# Side-chain swaps in a nanobody against Rrp4

The target was the S1 motif domain of exosome complex component Rrp4 from *Thermoplasma volcanium*.

Target sequence: GDKVIGKIIEVGPSTWTVDINSPYFAMLHMNDTPWRISSGDLKRYLNSGDYVYAKIMSVNEIKESWLTLK

Starting nanobody, numbered sequentially rather than by an antibody scheme: QVQLVESGGGLVQAGGSLRLSCAASGFTVSERIMAWYRQAPGKQRELVAAIGDDGDIYYADFVKGRFTISRGNAKNTVYLQMNSLSVEDTAVYYCATTPTGIISFRSMYWGQGTQVTVSS

Folding the sequences together gives this model.
């Protein structure tokens, strides 16, 4: 599938916002990682400035790409 | 057992070039993300370049256009060609990999590093 390298730019309660060198946001949900993460605990696993190499699962109606590390 | 051995560092004049190598064992370089990081004295380790198993390539903004990451799959080796070097590029350069898609200093397997020193 289509993989991208992206930078974590914001850490939310259950999602990270990822810059994938695209005009639109990419999002990574905590459930789409190989870790078991409690809501609000995302910074312990990936923080702003970290990078991910992830697959694009889908693109929604507002052009946000949703990513997975699985 | 995963091992990464960097080589190719040294002393070079500003404007010069170096080619760094990272020989890998215990895994196949074409099947994982491979990355180069650097760390100057007193600074945080920073990502320089990465290459994914599908060939997708990332360069940090400060190195775009001057450095090229590549793989030599027959030699199970990853390279960093560094051109137009300046004093600010002086650092220990580390090869790194992860079995996951997480490119963070806590999740990476690291080599021992190779020193690059750029003199004026």
């Amino acid at each position: 599938g289509d993989k991208v390298i992206g930078k974590i730019i914001e850490v939310g309660p259950s999602t990270w916002t990822v810059d994938i060198n695209s005009p639109y946001f990419a999002m990574l949900h905590m459930n789409d990682t190989p870790w078991r993460i409690s809501s609000g605990d995302l910074k312990r696993y990936l923080n702003s400035g970290d990078y991910v190499y992830a697959k694009i699962m889908s693109v929604n109606e507002i052009k946000e790409s949703w990513l997975t590390l699985k | 057992q995963v091992q990464l051995v960097e080589s190719g560092g040294g002393l070079v004049q500003a404007g010069g070039s170096l080619r760094l190598s990272c020989a890998a064992s215990g895994f196949t370089v074409s099947e994982r993300i491979m990355a180069w990081y650097r760390q100057a004295p007193g600074k945080q380790r920073e990502l320089v370049a990465a290459i994914g198993d599908d060939g997708d390539i990332y360069y940090a903004d400060f190195v775009k256009g001057r450095f090229t990451i590549s793989r030599g799959n027959a030699k199970n080796t990853v390279y960093l060609q560094m051109n137009s070097l300046s004093v600010e590029d002086t650092a220990v350069y580390y090869c790194a990999t992860t079995p996951t898609g997480i490119i963070s200093f806590r999740s990476m397997y690291w080599g021992q590093g190779t020193q690059v020193t750029v003199s004026s």

Every structure and effect described here was computed by a predictive model, not measured.

## I to P at position 33

The binder's I33, in CDR1, rested against target I5 and Y53. With proline there, predicted affinity was about unchanged, and the starting design remained the running best. P33 reached only Y53, while binder I103 traded target V52 for I5, perhaps compensating.

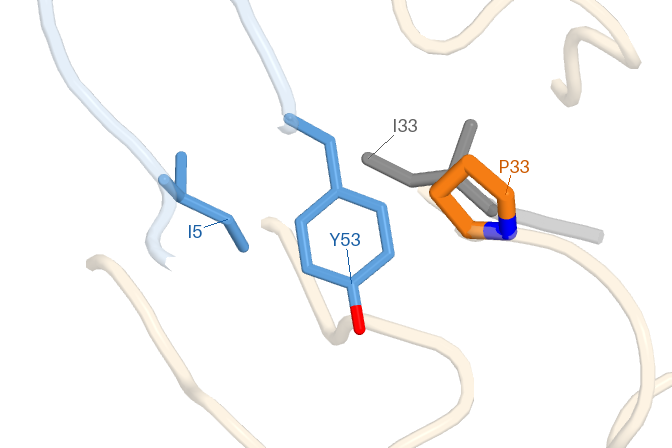
I to P at position 33, with the old side chain gray, the new one orange, and target I5 and Y53 blue. In every panel, a dashed line is a polar contact in that particular model; the text counts only contacts that most of the models share.

## I to V at position 57 and S to L at position 104

Binder I57 had no stable partner, while S104, in CDR3, lay against target D50. The double mutant came out level in the prediction and was set aside. V57 also lacked a partner, and L104 only grazed target Y51. Hydrogen bonds from binder D54, Y58 and G101 disappeared at no evident net cost.

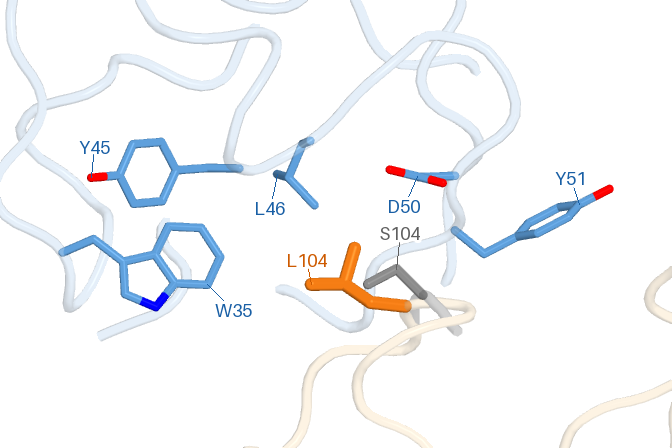
S to L at position 104, near target D50 and Y51.

## S to E at position 104

This swap replaced the serine beside target D50 with an acid. Predicted binding hardly moved, and serine stayed. The model could not place the mutant reliably, so its contacts were unknown.

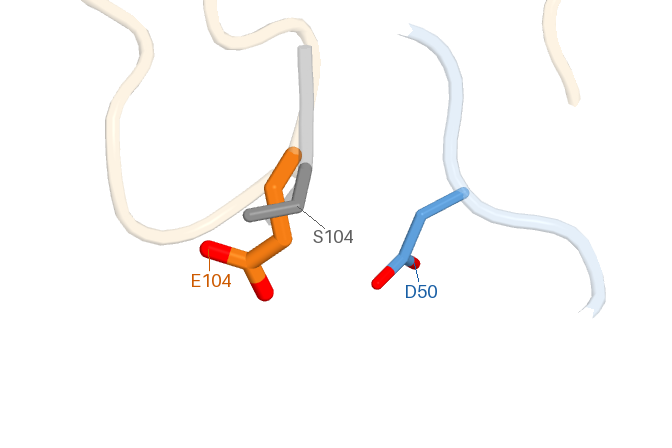
S to E at position 104, with target D50.

## R to L at position 106

Binder R106 donated a hydrogen bond to the backbone of target R44. The leucine mutant was predicted to bind about equally well and was not kept. L106 made no lasting contact, and binder I102 left target L46. The arginine's bond thus seemed dispensable.

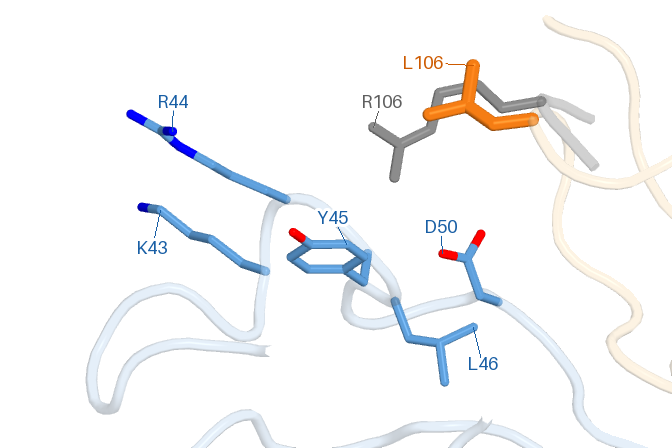
R to L at position 106, near target R44 and L46.

## A to Y at position 50 and D to T at position 53

In CDR2, A50 brushed target I5, while D53 formed a salt bridge with target K3 and hydrogen bonds with target Y53. Predicted affinity fell, and both swaps were dropped. No dependable structure emerged. Tyrosine may have crowded the interface, but neither swap was tested alone.

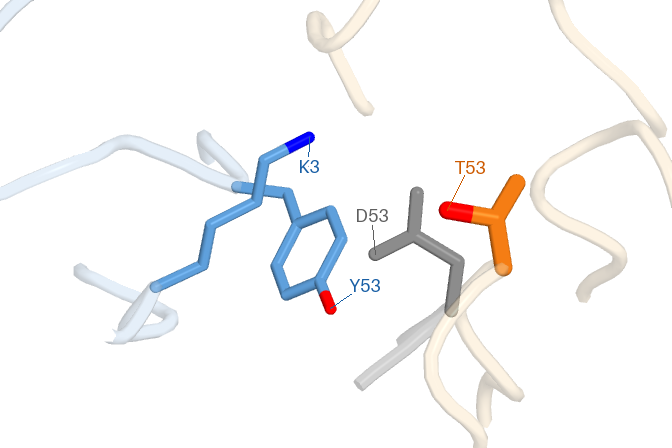
D to T at position 53, with target K3 and Y53.

## Y to M at position 58 and G to W at position 101

Binder Y58 lay against target I5 and Y51, hydrogen-bonding to the latter, and G101 paired backbone to backbone with target Y53. The prediction was roughly a tie, leaving the running best in place.

M58 kept the packing without the hydrogen bond. W101 kept the backbone bond and added packing against target Y53 and L69, while target I5 exchanged binder I33 for I103. Gains and losses may have cancelled.

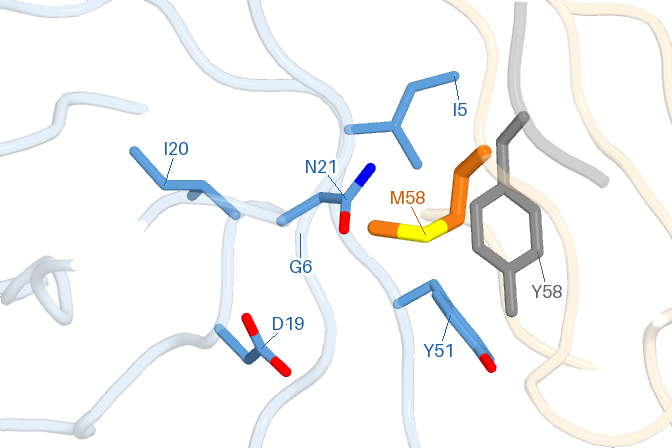
Y to M at position 58, near target I5, N21 and Y51.

## Y to F at position 58

This swap removed only the hydroxyl from the binder ring touching target I5 and Y51. Predicted affinity held steady, and tyrosine was retained. F58 touched both residues but lost the hydrogen bond to Y51, suggesting that the bond contributed little.

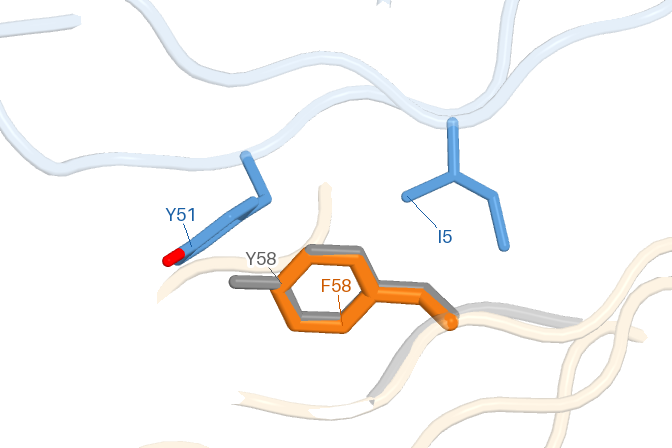
Y to F at position 58, with target I5 and Y51.

## D to S at position 53

Binder D53, which engaged target K3 and Y53, gave way to a small neutral residue. The mutant came out ahead in the prediction and became the running best. S53 kept a backbone hydrogen bond to target Y53 but gave up the salt bridge. The contacts did not explain the gain, though partly burying the aspartate may have cost more than its pairing repaid.

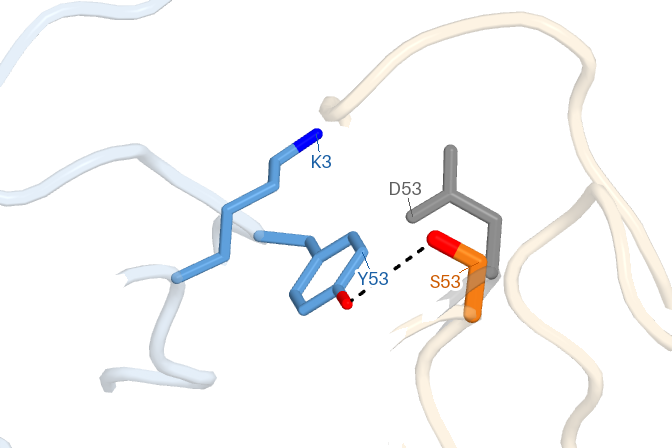
D to S at position 53, with target K3 and Y53.

## R to I at position 106

Binder R106 now only skimmed target R44. With isoleucine, the design was predicted to bind worse, so arginine stayed. The mutant's placement was uncertain, leaving no clear reason why isoleucine hurt when leucine, in the earlier background, had not.

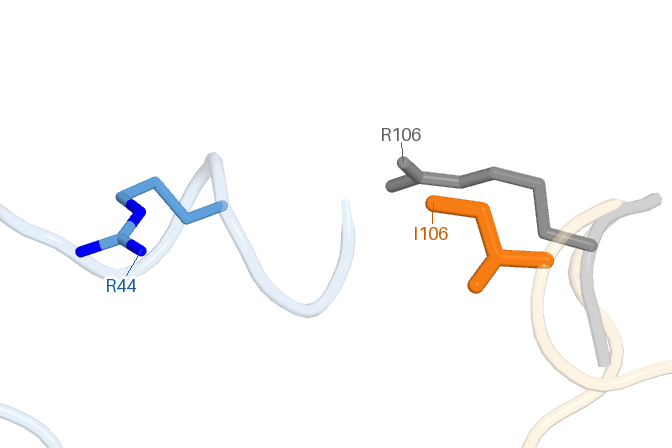
R to I at position 106, with target R44.

## I to R at position 103

Binder I103 paired with the backbone of target Y51 and leaned on Y51 and V52. The arginine mutant finished about even in the prediction and was not adopted.

The binder shifted, and R103 paired with the backbone of target Y53, touching K55 and L69 and sitting near the like charges of K3 and K55. Binder Y58 and G101 lost hydrogen bonds, and I102 left target W35. New contacts, including a salt bridge from binder D54 to target K3, may have offset this.

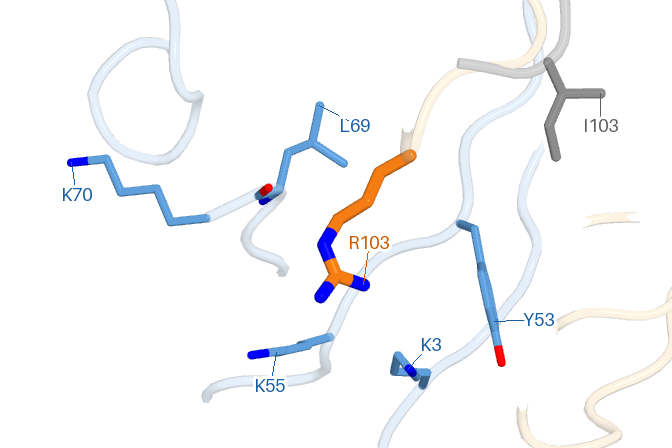
I to R at position 103, with the old binder overlaid on the new pose near target K3, Y53, K55 and L69.

## S to L at position 53 and Y to Q at position 58

The backbone of binder S53 bonded to target Y53, and Y58 covered target I5 and Y51. This mutant came out behind in the prediction and was discarded. Its geometry was too uncertain to interpret. Polar glutamine may have suited that nonpolar patch poorly, but leucine could also have been responsible.

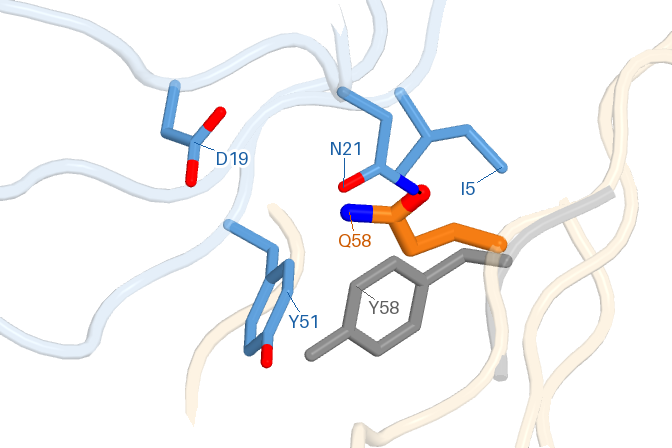
Y to Q at position 58, near target I5 and Y51.

## S to N at position 104

Binder S104 touched target D50 without hydrogen-bonding to it. Predicted affinity rose with asparagine, and the swap was carried forward. N104 added a hydrogen bond to D50, and binder D54 settled against target Y53. The amide probably offered a donor with suitable reach, which leucine and glutamate could not.

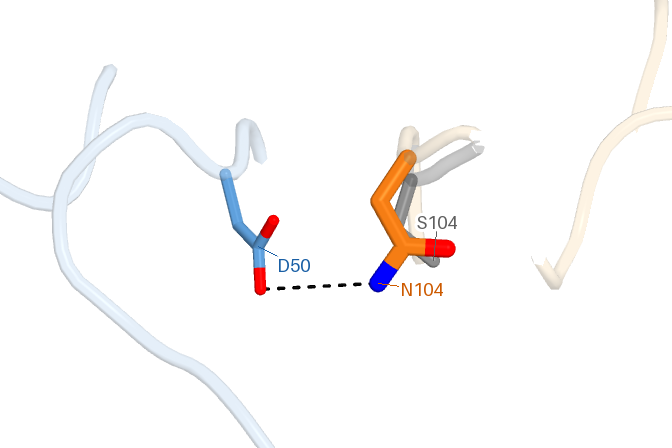
S to N at position 104, with target D50.

## G to L at position 101

Binder G101 held target Y53 through backbone alone. The leucine mutant was predicted to bind far better and took over as the running best.

L101 preserved that bond and nestled against target Y53 and L69. In CDR2, D54 and D56 closed on target K3, D54 forming a salt bridge, while S53 lost its hydrogen bonds to target Y53. Binder I33 also left target I5. Covering nonpolar surface was the likely benefit. Tryptophan had reached the same residues without a gain, but it was bulkier and came with another swap.

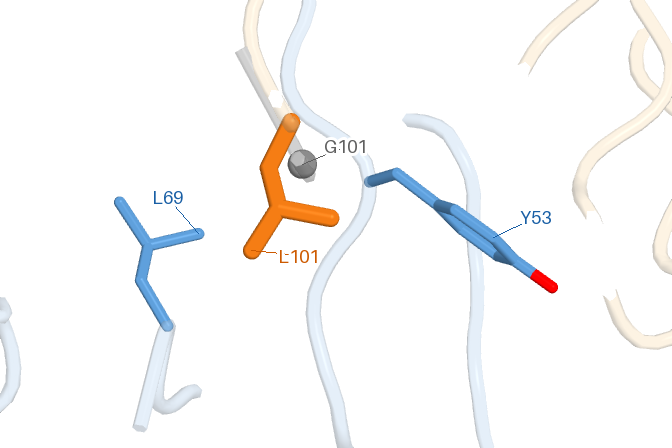
G to L at position 101, with target Y53 and L69.

## D to E at position 54 and I to V at position 102

Binder D54 paired with target K3 and bonded through its backbone to target Y53, while I102 sat against target W35 and L46. Together the swaps raised predicted affinity, and both were kept. E54 and V102 had the same partners as before, so the contacts showed neither why the mutant gained nor which swap mattered.

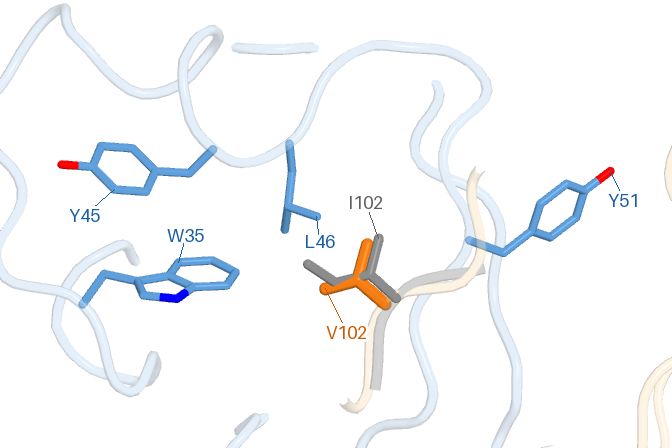
I to V at position 102, near target W35 and L46.

## D to N at position 56 and V to Y at position 102

Binder D56 touched target K3 and Y53, hydrogen-bonding to the latter, and V102 met target W35 and L46. Predicted affinity fell steeply, and the running best stood.

Both new residues kept those partners, and N56 added a bond to the K3 backbone. Binder S53 and Y58 gained contacts, but Y58 and N104 lost their hydrogen bonds to target Y51 and D50. Either the lost charge near K3 or the bulk at position 102 could have been responsible.

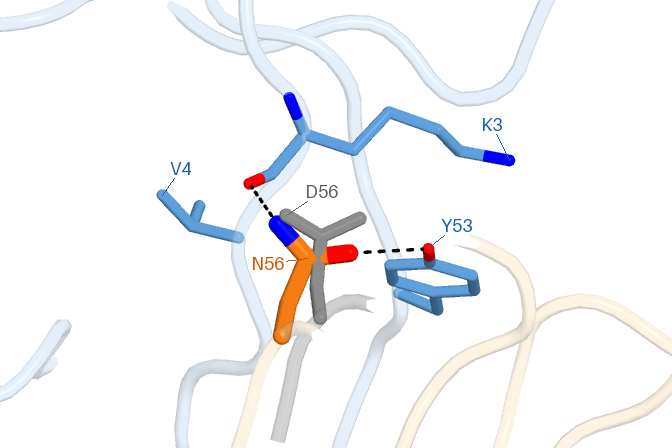
D to N at position 56, with target K3, V4 and Y53.

## D to L at position 56

Here the aspartate beside target K3 and Y53 was replaced alone. The mutant came out far behind in the prediction and was rejected. L56 spread across target K3, V4, I5 and Y53 but made no hydrogen bond. Like asparagine, it lacked negative charge, suggesting that an acid near K3 mattered more than extra packing.

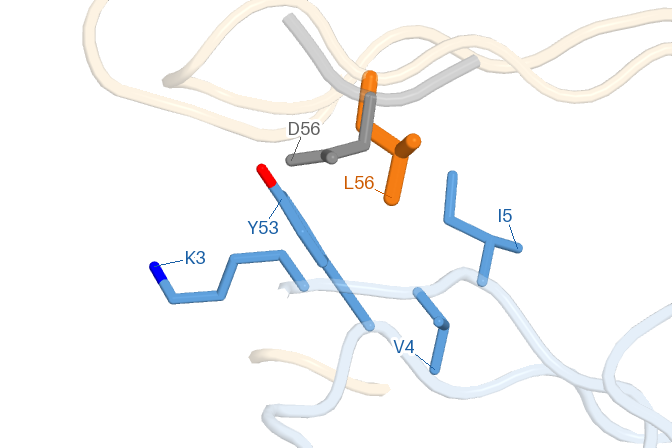
D to L at position 56, with target K3, V4, I5 and Y53.

## S to W at position 53 and Y to V at position 58

Binder S53 now scarcely reached target Y53, while Y58 still lay on target I5 and Y51. Predicted binding was much the same, and neither swap was kept. W53 met target K3 and Y53, and V58 retained the packing without the hydrogen bond to Y51. Added surface at one site may have balanced a smaller side chain at the other.

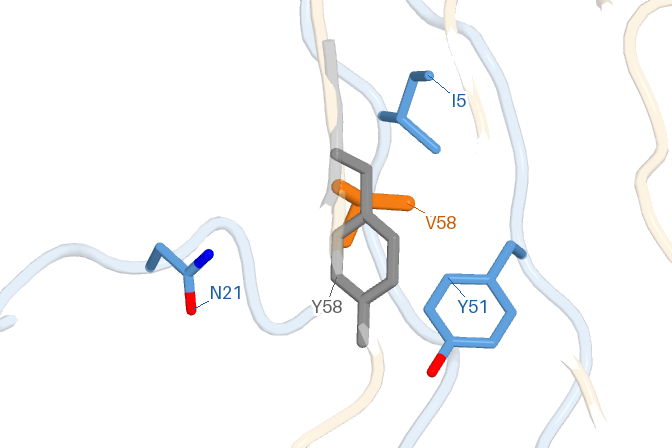
Y to V at position 58, with target I5, N21 and Y51.

## The overall best and what the target favored

The best design carried S53, E54, L101, V102 and N104. Its interface was modelled with confidence, and it was predicted to bind far better than the start.

Final sequence: QVQLVESGGGLVQAGGSLRLSCAASGFTVSERIMAWYRQAPGKQRELVAAIGSEGDIYYADFVKGRFTISRGNAKNTVYLQMNSLSVEDTAVYYCATTPTLVINFRSMYWGQGTQVTVSS

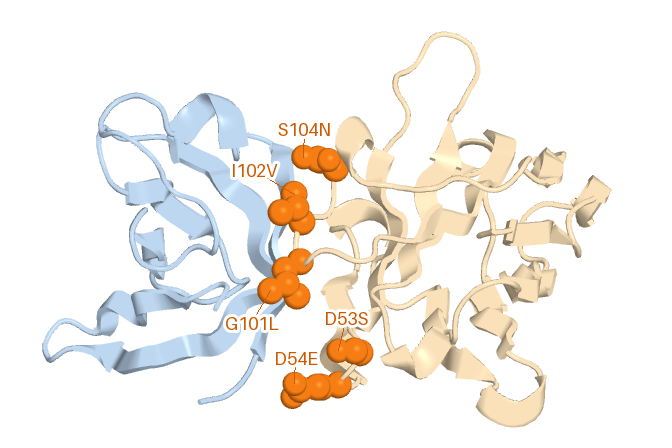
The final complex, with the target pale blue, the binder pale orange and the changed side chains as orange spheres.

The predictions favored a CDR3 whose backbone, at positions 101 and 103, paired with the target strand bearing Y51 and Y53. Leucine at 101, against target Y53 and L69, gave the largest gain. Aliphatic V102 covered target W35 and L46, I103 lay on target Y51, and N104 supplied a hydrogen-bond donor for target D50.

In CDR2, they favored acids at 54 and 56 near target K3, but serine over aspartate at 53. Position 58 appeared to need nonpolar surface for target I5 and Y51 more than a hydroxyl, with binder I33 and L47 completing the cover of target Y53 and Y51. The predictions argued most clearly against replacing the acid at 56, and also against isoleucine at 106. Tyrosine at 50 or 102, threonine or leucine at 53 and glutamine at 58 were suspect, though each appeared only in a double mutant.